# Substitutions in a nanobody against a Flavobacterium DUF4907 protein

The target is a DUF4907 domain-containing protein from Flavobacterium.

Target sequence: MTTKINNYYRCIKLYSTIAVLLLLTSSCNTKQTNAPQSTVYRAGSGFGYSISIKGKLLIKQDFIPGIEGNTAFCDSLDAVKVSNCVIDKIKHKQMPGITQQDLDSLKIKTKC

Starting nanobody, numbered sequentially along the chain: EVQLVESGGGLVQAGGSLRLSCVASGIIVSEEDMAWYRQPPGNERDWVATIIPSFTNYADSVKGRFTVSRDNAKNTLYLQMNSLEPEDTATYYCWDVDNDIWGQGTLVTVSS

Modelled complex:
Amino acid sequence: MTTKINNYYRCIKLYSTIAVLLLLTSSCNTKQTNAPQSTVYRAGSGFGYSISIKGKLLIKQDFIPGIEGNTAFCDSLDAVKVSNCVIDKIKHKQMPGITQQDLDSLKIKTKC
Amino acid sequence: EVQLVESGGGLVQAGGSLRLSCVASGIIVSEEDMAWYRQPPGNERDWVATIIPSFTNYADSVKGRFTVSRDNAKNTLYLQMNSLEPEDTATYYCWDVDNDIWGQGTLVTVSS
Repeated sequence: MTTKINNYYRCIKLYSTIAVLLLLTSSCNTKQTNAPQSTVYRAGSGFGYSISIKGKLLIKQDFIPGIEGNTAFCDSLDAVKVSNCVIDKIKHKQMPGITQQDLDSLKIKTKC
Repeated sequence: EVQLVESGGGLVQAGGSLRLSCVASGIIVSEEDMAWYRQPPGNERDWVATIIPSFTNYADSVKGRFTVSRDNAKNTLYLQMNSLEPEDTATYYCWDVDNDIWGQGTLVTVSS
């Protein structure tokens, strides 16, 4: 803790009031405890994603969903885009399956 | 009050099959995001399978052998386990993702 609470130090050693710090520290990220989160990882010669809620795995997807075959994502950005699409569908209680139309709309590379 | 009750566990020989049931009250199983987990003796809980309306996903170790399904009339989640191996020995739990509620578990023992 390099921050000091109080104006005594403008010389590098300074900081905010304890009451303000207590209020700021109460901002625990409840969204992380309840919201789905994605992680992108290397899967074979490409990339895949997993989705977890409260640290518990819900989905593990090593291959591009919605197409035939077992083809991993060509780059990590495409995995991020598709995983975020799945997260949005889960949060809005929509069917989280990814279609060819979803892949086209997200401009996902399906041939590496 | 949400309650989940697992049943159908027992002793089975390797290569055999079992169907586990998770009977729910206080929720409508067809509308919930749900999952199966298992806890091998002396180990942490491992993800087995997830079912979201119109979507299922399986851990690699059980893919092709286990099938998750629902019976909406009985408000019950099922796990059909085929080609069981000794490594499948564990206490199996169902999990209601949105409410973060677990059942009490049902023990499956696979003998060689």

All structures and outcomes here are computed predictions, and none has been tested experimentally.

## Thr50Phe, Asn57Glu, Trp95Gln and Asp100Trp

This variant combines Thr50Phe and Asn57Glu in the nanobody's CDR2 with Trp95Gln and Asp100Trp in CDR3, and it is expected to be a weaker binder than the starting design, our baseline. The substitutions rearrange aromatic bulk and move a negative charge from one loop to the other. Neither design is placed reliably on the target, so there are no contacts to compare.

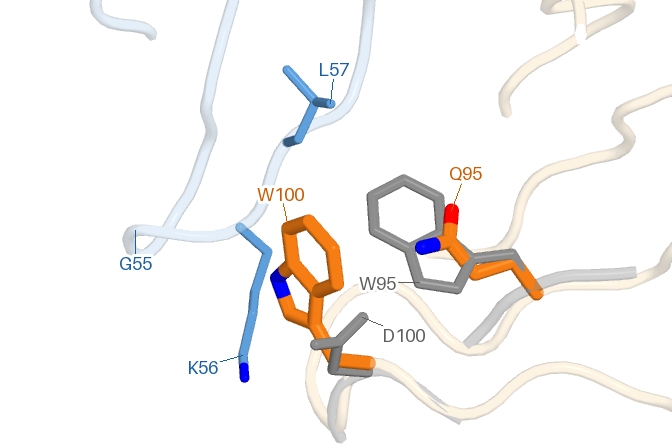
Asp100Trp and Trp95Gln near target Gly55, Lys56 and Leu57, with the old binder laid onto the new pose, old side chains gray, new ones orange and target residues blue. The close-ups each come from a single predicted structure, whose polar contacts are dashed; the text counts only contacts that most of the models share.

## Asn57Leu

Asn57Leu, made alone in CDR2, is expected to hurt. Leucine is close to asparagine in size, but its side chain cannot form hydrogen bonds. The amide may therefore matter, although without a dependable pose that is only a guess.

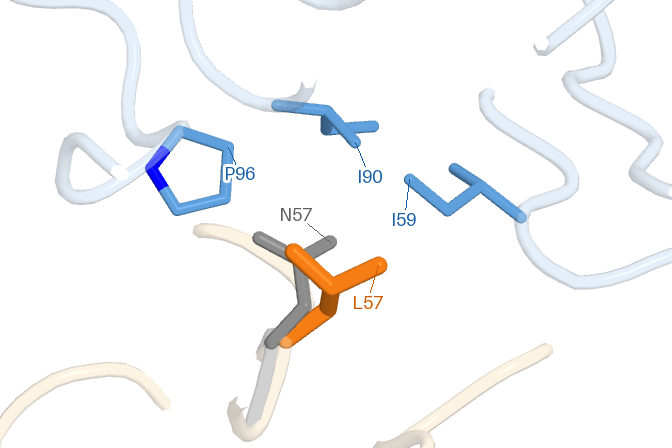
Asn57Leu with target Ile59, Ile90 and Pro96, the old binder superposed on the new pose.

## Thr50Leu

With Thr50Leu in CDR2, the nanobody is expected to be a weaker binder than the baseline. A small side chain bearing a hydroxyl gives way to a larger, purely hydrophobic one. The docking stays uncertain, so we cannot tell whether size or polarity is responsible.

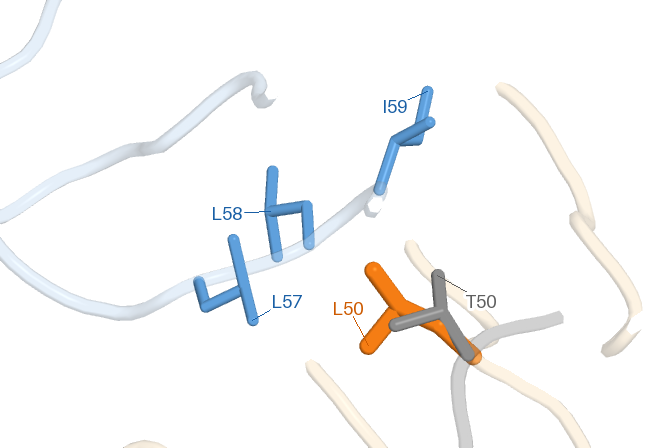
Thr50Leu beside target Leu57, Leu58 and Ile59.

## Asp33Asn, Thr50Val, Pro53Tyr and Asp100Arg

Asp33Asn in CDR1, Thr50Val and Pro53Tyr in CDR2, and Asp100Arg in CDR3 are together expected to hurt. Removing two carboxylates and adding an arginine makes the binder more positive, which could be a poor match for a lysine-rich target. No trustworthy contacts support that inference, and the individual effects cannot be separated.

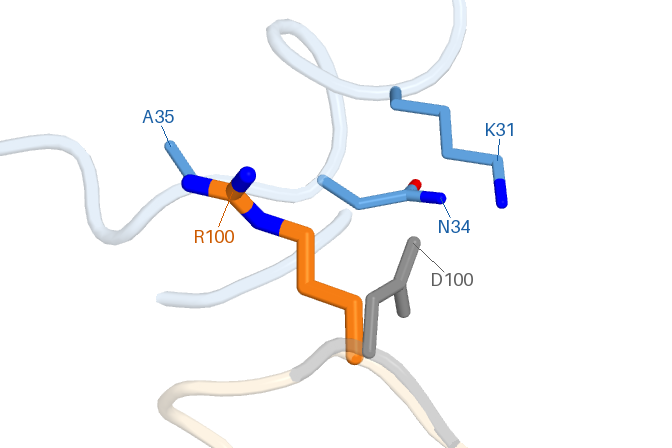
Asp100Arg with target Lys31, Asn34 and Ala35, the old binder superposed on the new pose.

## Asn57Thr

The Asn57Thr variant is expected to bind more weakly than the baseline. Threonine keeps this CDR2 position polar, but it branches close to the backbone and has a shorter reach than asparagine. Polarity alone may not be enough here, though the complex is too poorly defined to show why.

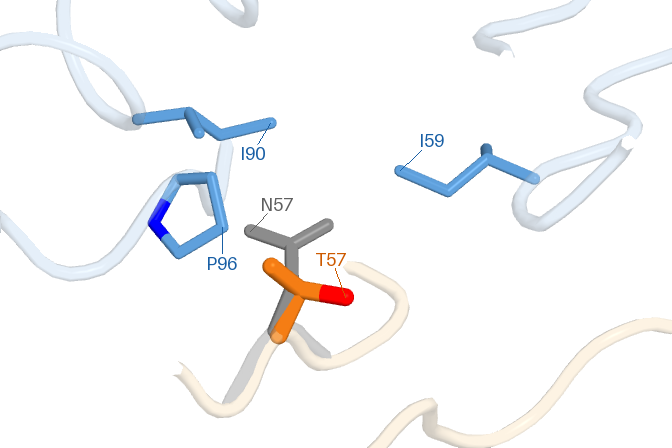
Asn57Thr with target Ile59, Ile90 and Pro96, the old binder overlaid on the new pose.

## Asp98Leu

In CDR3, Asp98Leu is expected to hurt. It replaces a carboxylate with a hydrocarbon of similar shape, giving up any chance of a salt bridge from this position. No clear binding mode emerges to explain the result.

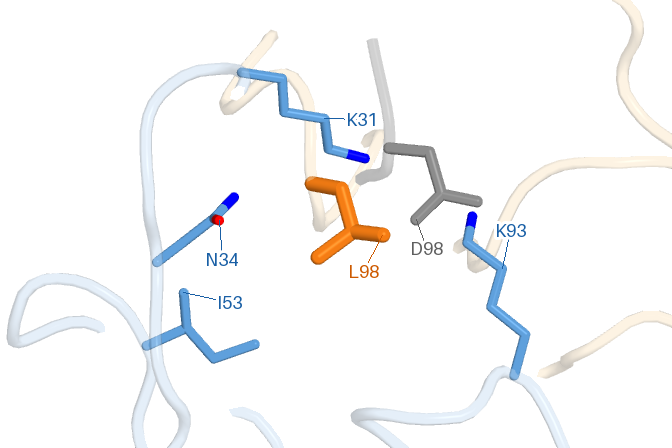
Asp98Leu shown with target Lys31, Asn34, Ile53 and Lys93.

## Asn57Glu

Taken alone, Asn57Glu is expected to give a weaker binder. The binder's side chain grows by a methylene and becomes negative, with no reliable contacts before or after. Since hydrophobic, small polar and acidic replacements all fall short, the particular length and hydrogen bonding of asparagine may be what suits this position.

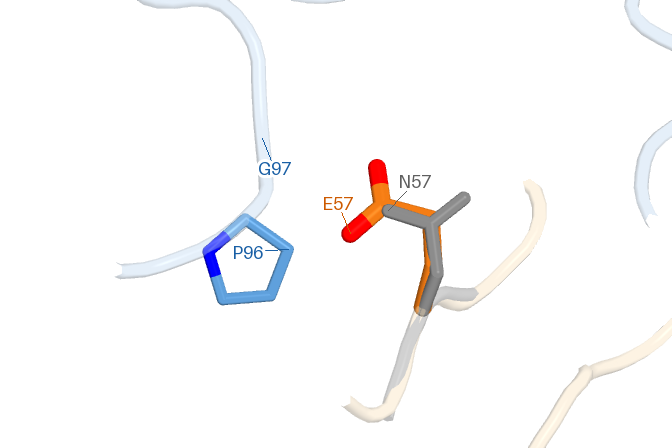
Asn57Glu with target Pro96 and Gly97, the old binder superposed on the new pose.

## Asp100Glu

The CDR3 substitution Asp100Glu is expected to hurt. It keeps the charge and only places it on a longer, more flexible arm. Geometry may thus count as well as charge, but the nanobody's placement is too doubtful to confirm it.

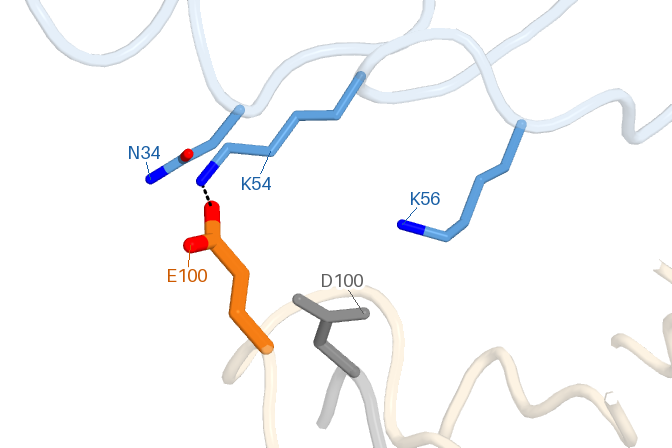
Asp100Glu shown with target Asn34, Lys54 and Lys56.

## Thr50Phe, Ile52Gln, Trp95Val and Asp100Trp

A variant carrying Thr50Phe and Ile52Gln in CDR2, plus Trp95Val and Asp100Trp in CDR3, is expected to be a weaker binder. CDR2 gains a ring and trades a hydrophobic side chain for a polar one, while CDR3 has its tryptophan relocated and loses an acid. The pose remains unresolved, and no single substitution can be blamed.

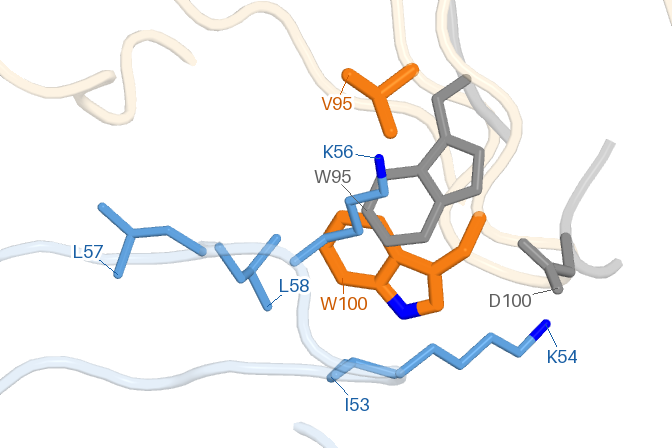
Asp100Trp and Trp95Val with target Ile53, Lys54, Lys56, Leu57 and Leu58.

## Ser54Val

Ser54Val, near the tip of CDR2, is expected to hurt. Serine generally fits tight, solvent-exposed turns more easily than the branched, hydrophobic valine. The cost could lie in the loop itself, as there is no settled interface to account for it.

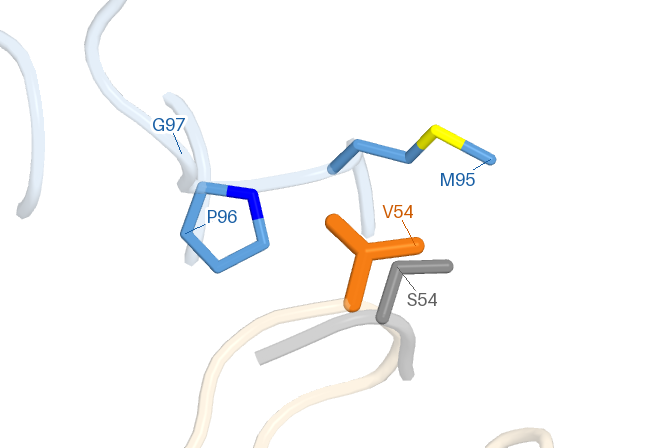
Ser54Val beside target Met95, Pro96 and Gly97.

## Thr50Leu, Ser54Arg, Asn57Thr and Asp100Ser

Combining Thr50Leu, Ser54Arg and Asn57Thr in CDR2 with Asp100Ser in CDR3 is expected to make a weaker binder, so the starting design remains the baseline. Thr50Leu and Asn57Thr are each unfavorable alone, and the other two, which make the binder more positive, do not rescue them. Again the model offers no dependable contacts.

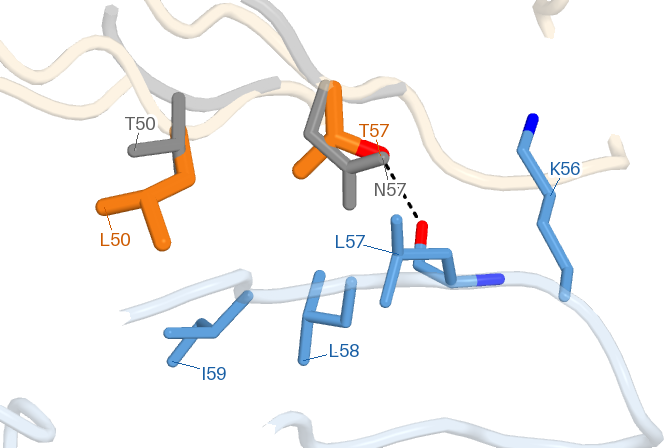
Asn57Thr and Thr50Leu with target Lys56, Leu57, Leu58 and Ile59, the old binder overlaid on the new pose.

## Ile52Leu

Ile52Leu in CDR2 is expected to help, and this variant becomes the baseline. Where the starting design has no defined position, the nanobody now settles with its Leu52 against target Ile90 and Pro96, a nonpolar surface well suited to an aliphatic side chain.

Leucine and isoleucine have the same atoms and differ in where they branch. The benefit therefore probably comes from shape, either in the fit to this patch or in the conformation the surrounding loop can adopt.

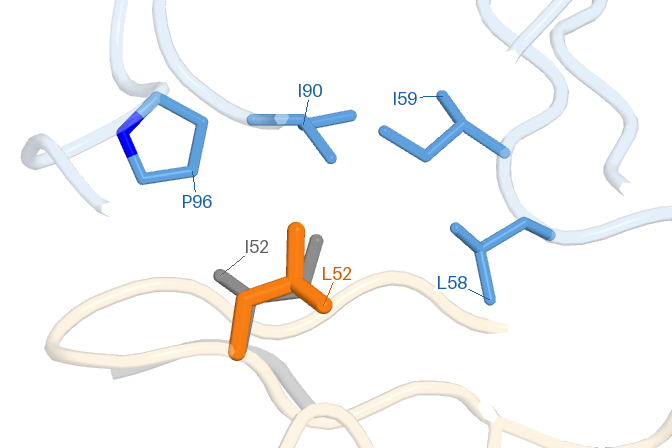
Ile52Leu among target Leu58, Ile59, Ile90 and Pro96.

## Pro53Phe

Adding Pro53Phe at the next CDR2 position is expected to give a much stronger binder, and the substitution is carried forward. The binder's Pro53 only grazes target Met95 and Pro96, whereas Phe53 lies against target Lys93, Gln94 and Met95. The neighboring binder residue Ser54 loses its contact with target Met95, apparently an affordable loss.

Lysine and glutamine have polar tips, but their methylene stems, along with methionine, offer a good surface for an aromatic ring. Covering this target loop is the likely source of the gain, and releasing proline's restraint on the backbone may contribute.

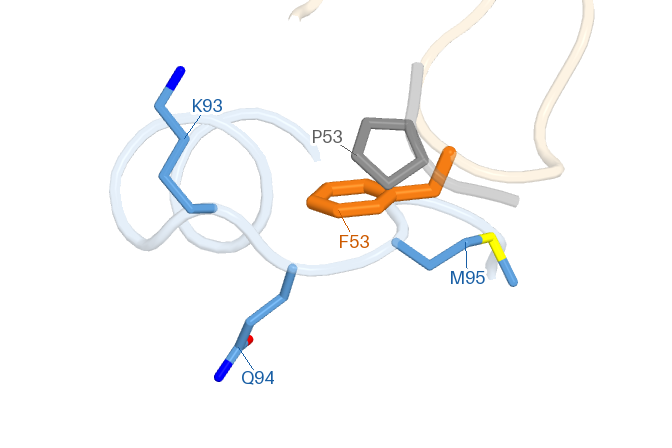
Pro53Phe beside target Lys93, Gln94 and Met95.

## Ile28Asp, Leu52Ile, Asp98Glu and Asn99Ser

Ile28Asp in CDR1, Leu52Ile in CDR2, and Asp98Glu and Asn99Ser in CDR3 are jointly expected to help, and all four enter the baseline. Binder position 28 has no persistent contact with the target in either form. The restored Ile52 keeps the packing against target Ile90 and Pro96 and also reaches Leu58, so leucine is not required in this setting.

In CDR3, Glu98 preserves the salt bridge that Asp98 makes with target Lys93 and adds a backbone hydrogen bond to target Lys54. Ser99 brushes that same Lys54, where Asn99 has no steady partner. Elsewhere, binder Asp100 gains a salt bridge with target Lys56, while binder Asp33 loses its bridge to target Lys93 and binder Trp47 comes away from target Ile59.

A closer fit of CDR3 to the target's lysines is a plausible explanation, but the credit cannot be assigned to any one substitution.

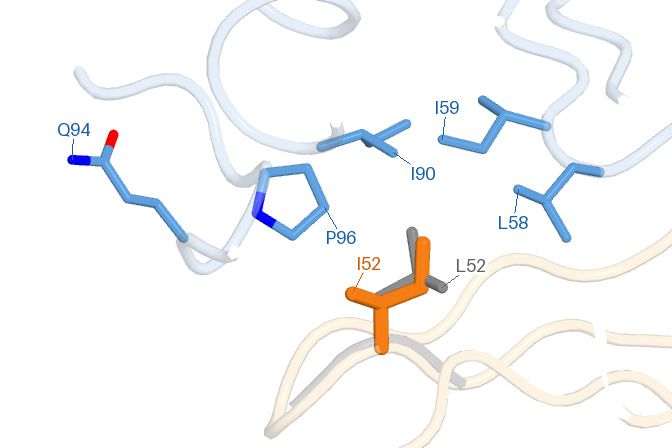
Leu52Ile among target Leu58, Ile59, Ile90, Gln94 and Pro96.

## Phe53Pro

Phe53Pro returns this CDR2 position to its starting residue and is expected to hurt badly. The ring that covers target Lys93, Gln94 and Met95 is gone, and the nanobody no longer docks in a well-defined way. The substitutions in CDR1 and CDR3 evidently cannot hold the modelled pose without it. Isolated changes in both directions now favor phenylalanine over proline by a wide margin.

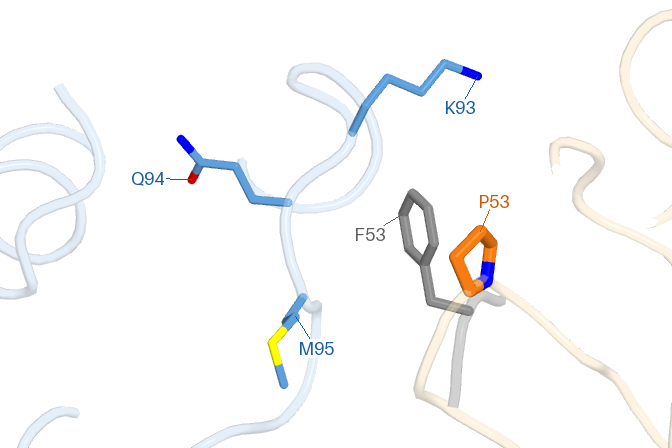
Phe53Pro beside target Lys93, Gln94 and Met95.

## Phe55Ser

With Phe55Ser in CDR2, the nanobody is expected to be a far weaker binder, so the baseline keeps Phe55. That ring spans target Ile59, Met95, Pro96 and Gly97, linking a strand to a nearby loop. Serine still meets Met95 and Pro96 but loses Ile59 and Gly97. The pose survives, which suggests that the penalty comes from a side chain too small and polar to cover this hydrophobic surface.

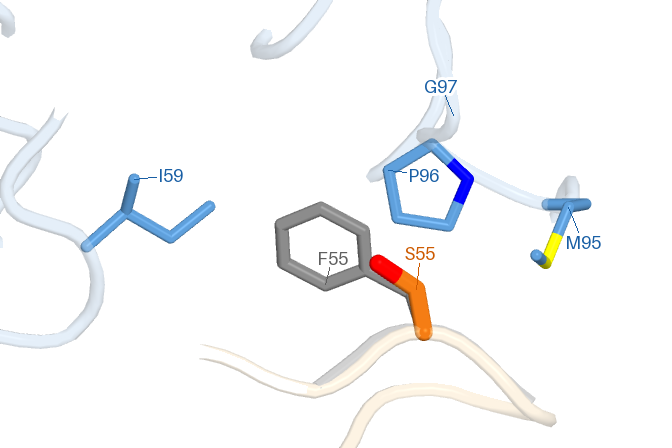
Phe55Ser among target Ile59, Met95, Pro96 and Gly97.

## Asn57Lys, Glu98Thr, Ser99Trp and Asp100Leu

Asn57Lys in CDR2, together with Glu98Thr, Ser99Trp and Asp100Leu in CDR3, is expected to hurt severely, and the baseline stands. In the baseline, binder Asn57 rests on target Ile59 and hydrogen bonds to the backbone of target Lys60. The binder's Glu98 and Asp100 pair with target Lys93 and Lys56 respectively, and both contact target Lys54, which binder Ser99 only skims.

The variant cannot be placed with any certainty. Removing both acids and adding a lysine probably spoils the charge match with this basic surface, although the lost amide or the bulky tryptophan could share the blame.

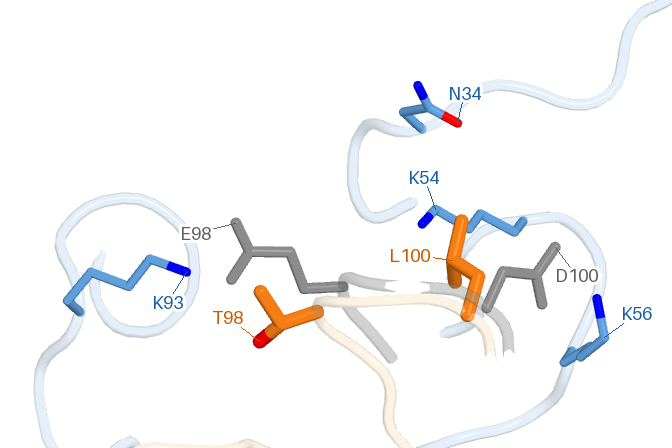
Asp100Leu and Glu98Thr with target Asn34, Lys54, Lys56 and Lys93, the variant laid onto the baseline's pose.

## The resulting design: Ile28Asp, Pro53Phe, Asp98Glu and Asn99Ser

The best design differs from the start by Ile28Asp, Pro53Phe, Asp98Glu and Asn99Ser, with position 52 back at isoleucine. It is expected to be a much stronger binder than the starting nanobody, and its interface is modelled with confidence.

Final sequence: EVQLVESGGGLVQAGGSLRLSCVASGIDVSEEDMAWYRQPPGNERDWVATIIFSFTNYADSVKGRFTVSRDNAKNTLYLQMNSLEPEDTATYYCWDVESDIWGQGTLVTVSS

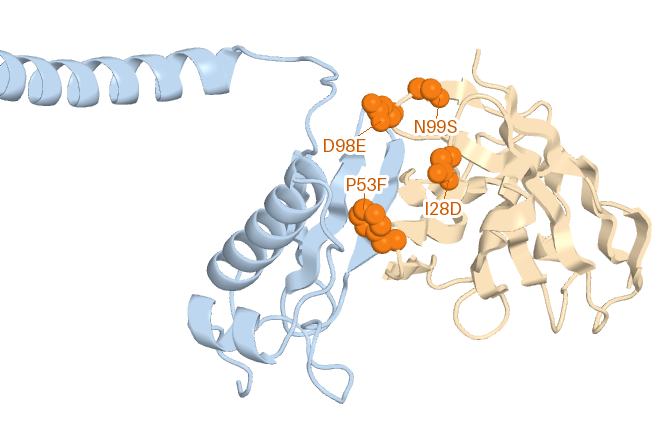
The whole final complex, with the target pale blue, the binder pale orange and the side chains that differ from the start as orange spheres.

## What this target wants from a binder

The predictions most clearly favor a CDR2 that presents large hydrophobic side chains. Binder Phe53 covers target Lys93 to Met95, and binder Phe55 bridges from target Ile59 to the loop around Pro96. Position 52 suits an aliphatic residue against target Ile90 and Pro96: leucine is preferred in the starting loop, while isoleucine serves in the best design.

Along the target strand from Leu57 to Lys60, the model favors side chains that hydrogen bond to backbone. Binder Tyr37 bonds to target Leu57, binder Trp47 and Thr50 to target Leu58, and binder Asn57 to target Lys60. This may be why every variant altering Thr50 or Asn57 fares worse.

The target's lysines call for acidic partners, with binder Glu98, Asp100 and Asp60 pairing with target Lys93, Lys56 and Lys60, though Asp60 also lies near the like-charged target Asp62. Around them, binder Trp95 and Trp102 lie against target Lys56, and binder Val97 meets target Ile53. The framework contacts and Val97 are seen in the model but not probed by substitution.

Above all, the predictions argue against proline at binder position 53 and serine at 55. They also disfavor replacing Thr50 or Asn57, putting valine at 54, lengthening Asp100, and stripping the acids from CDR3.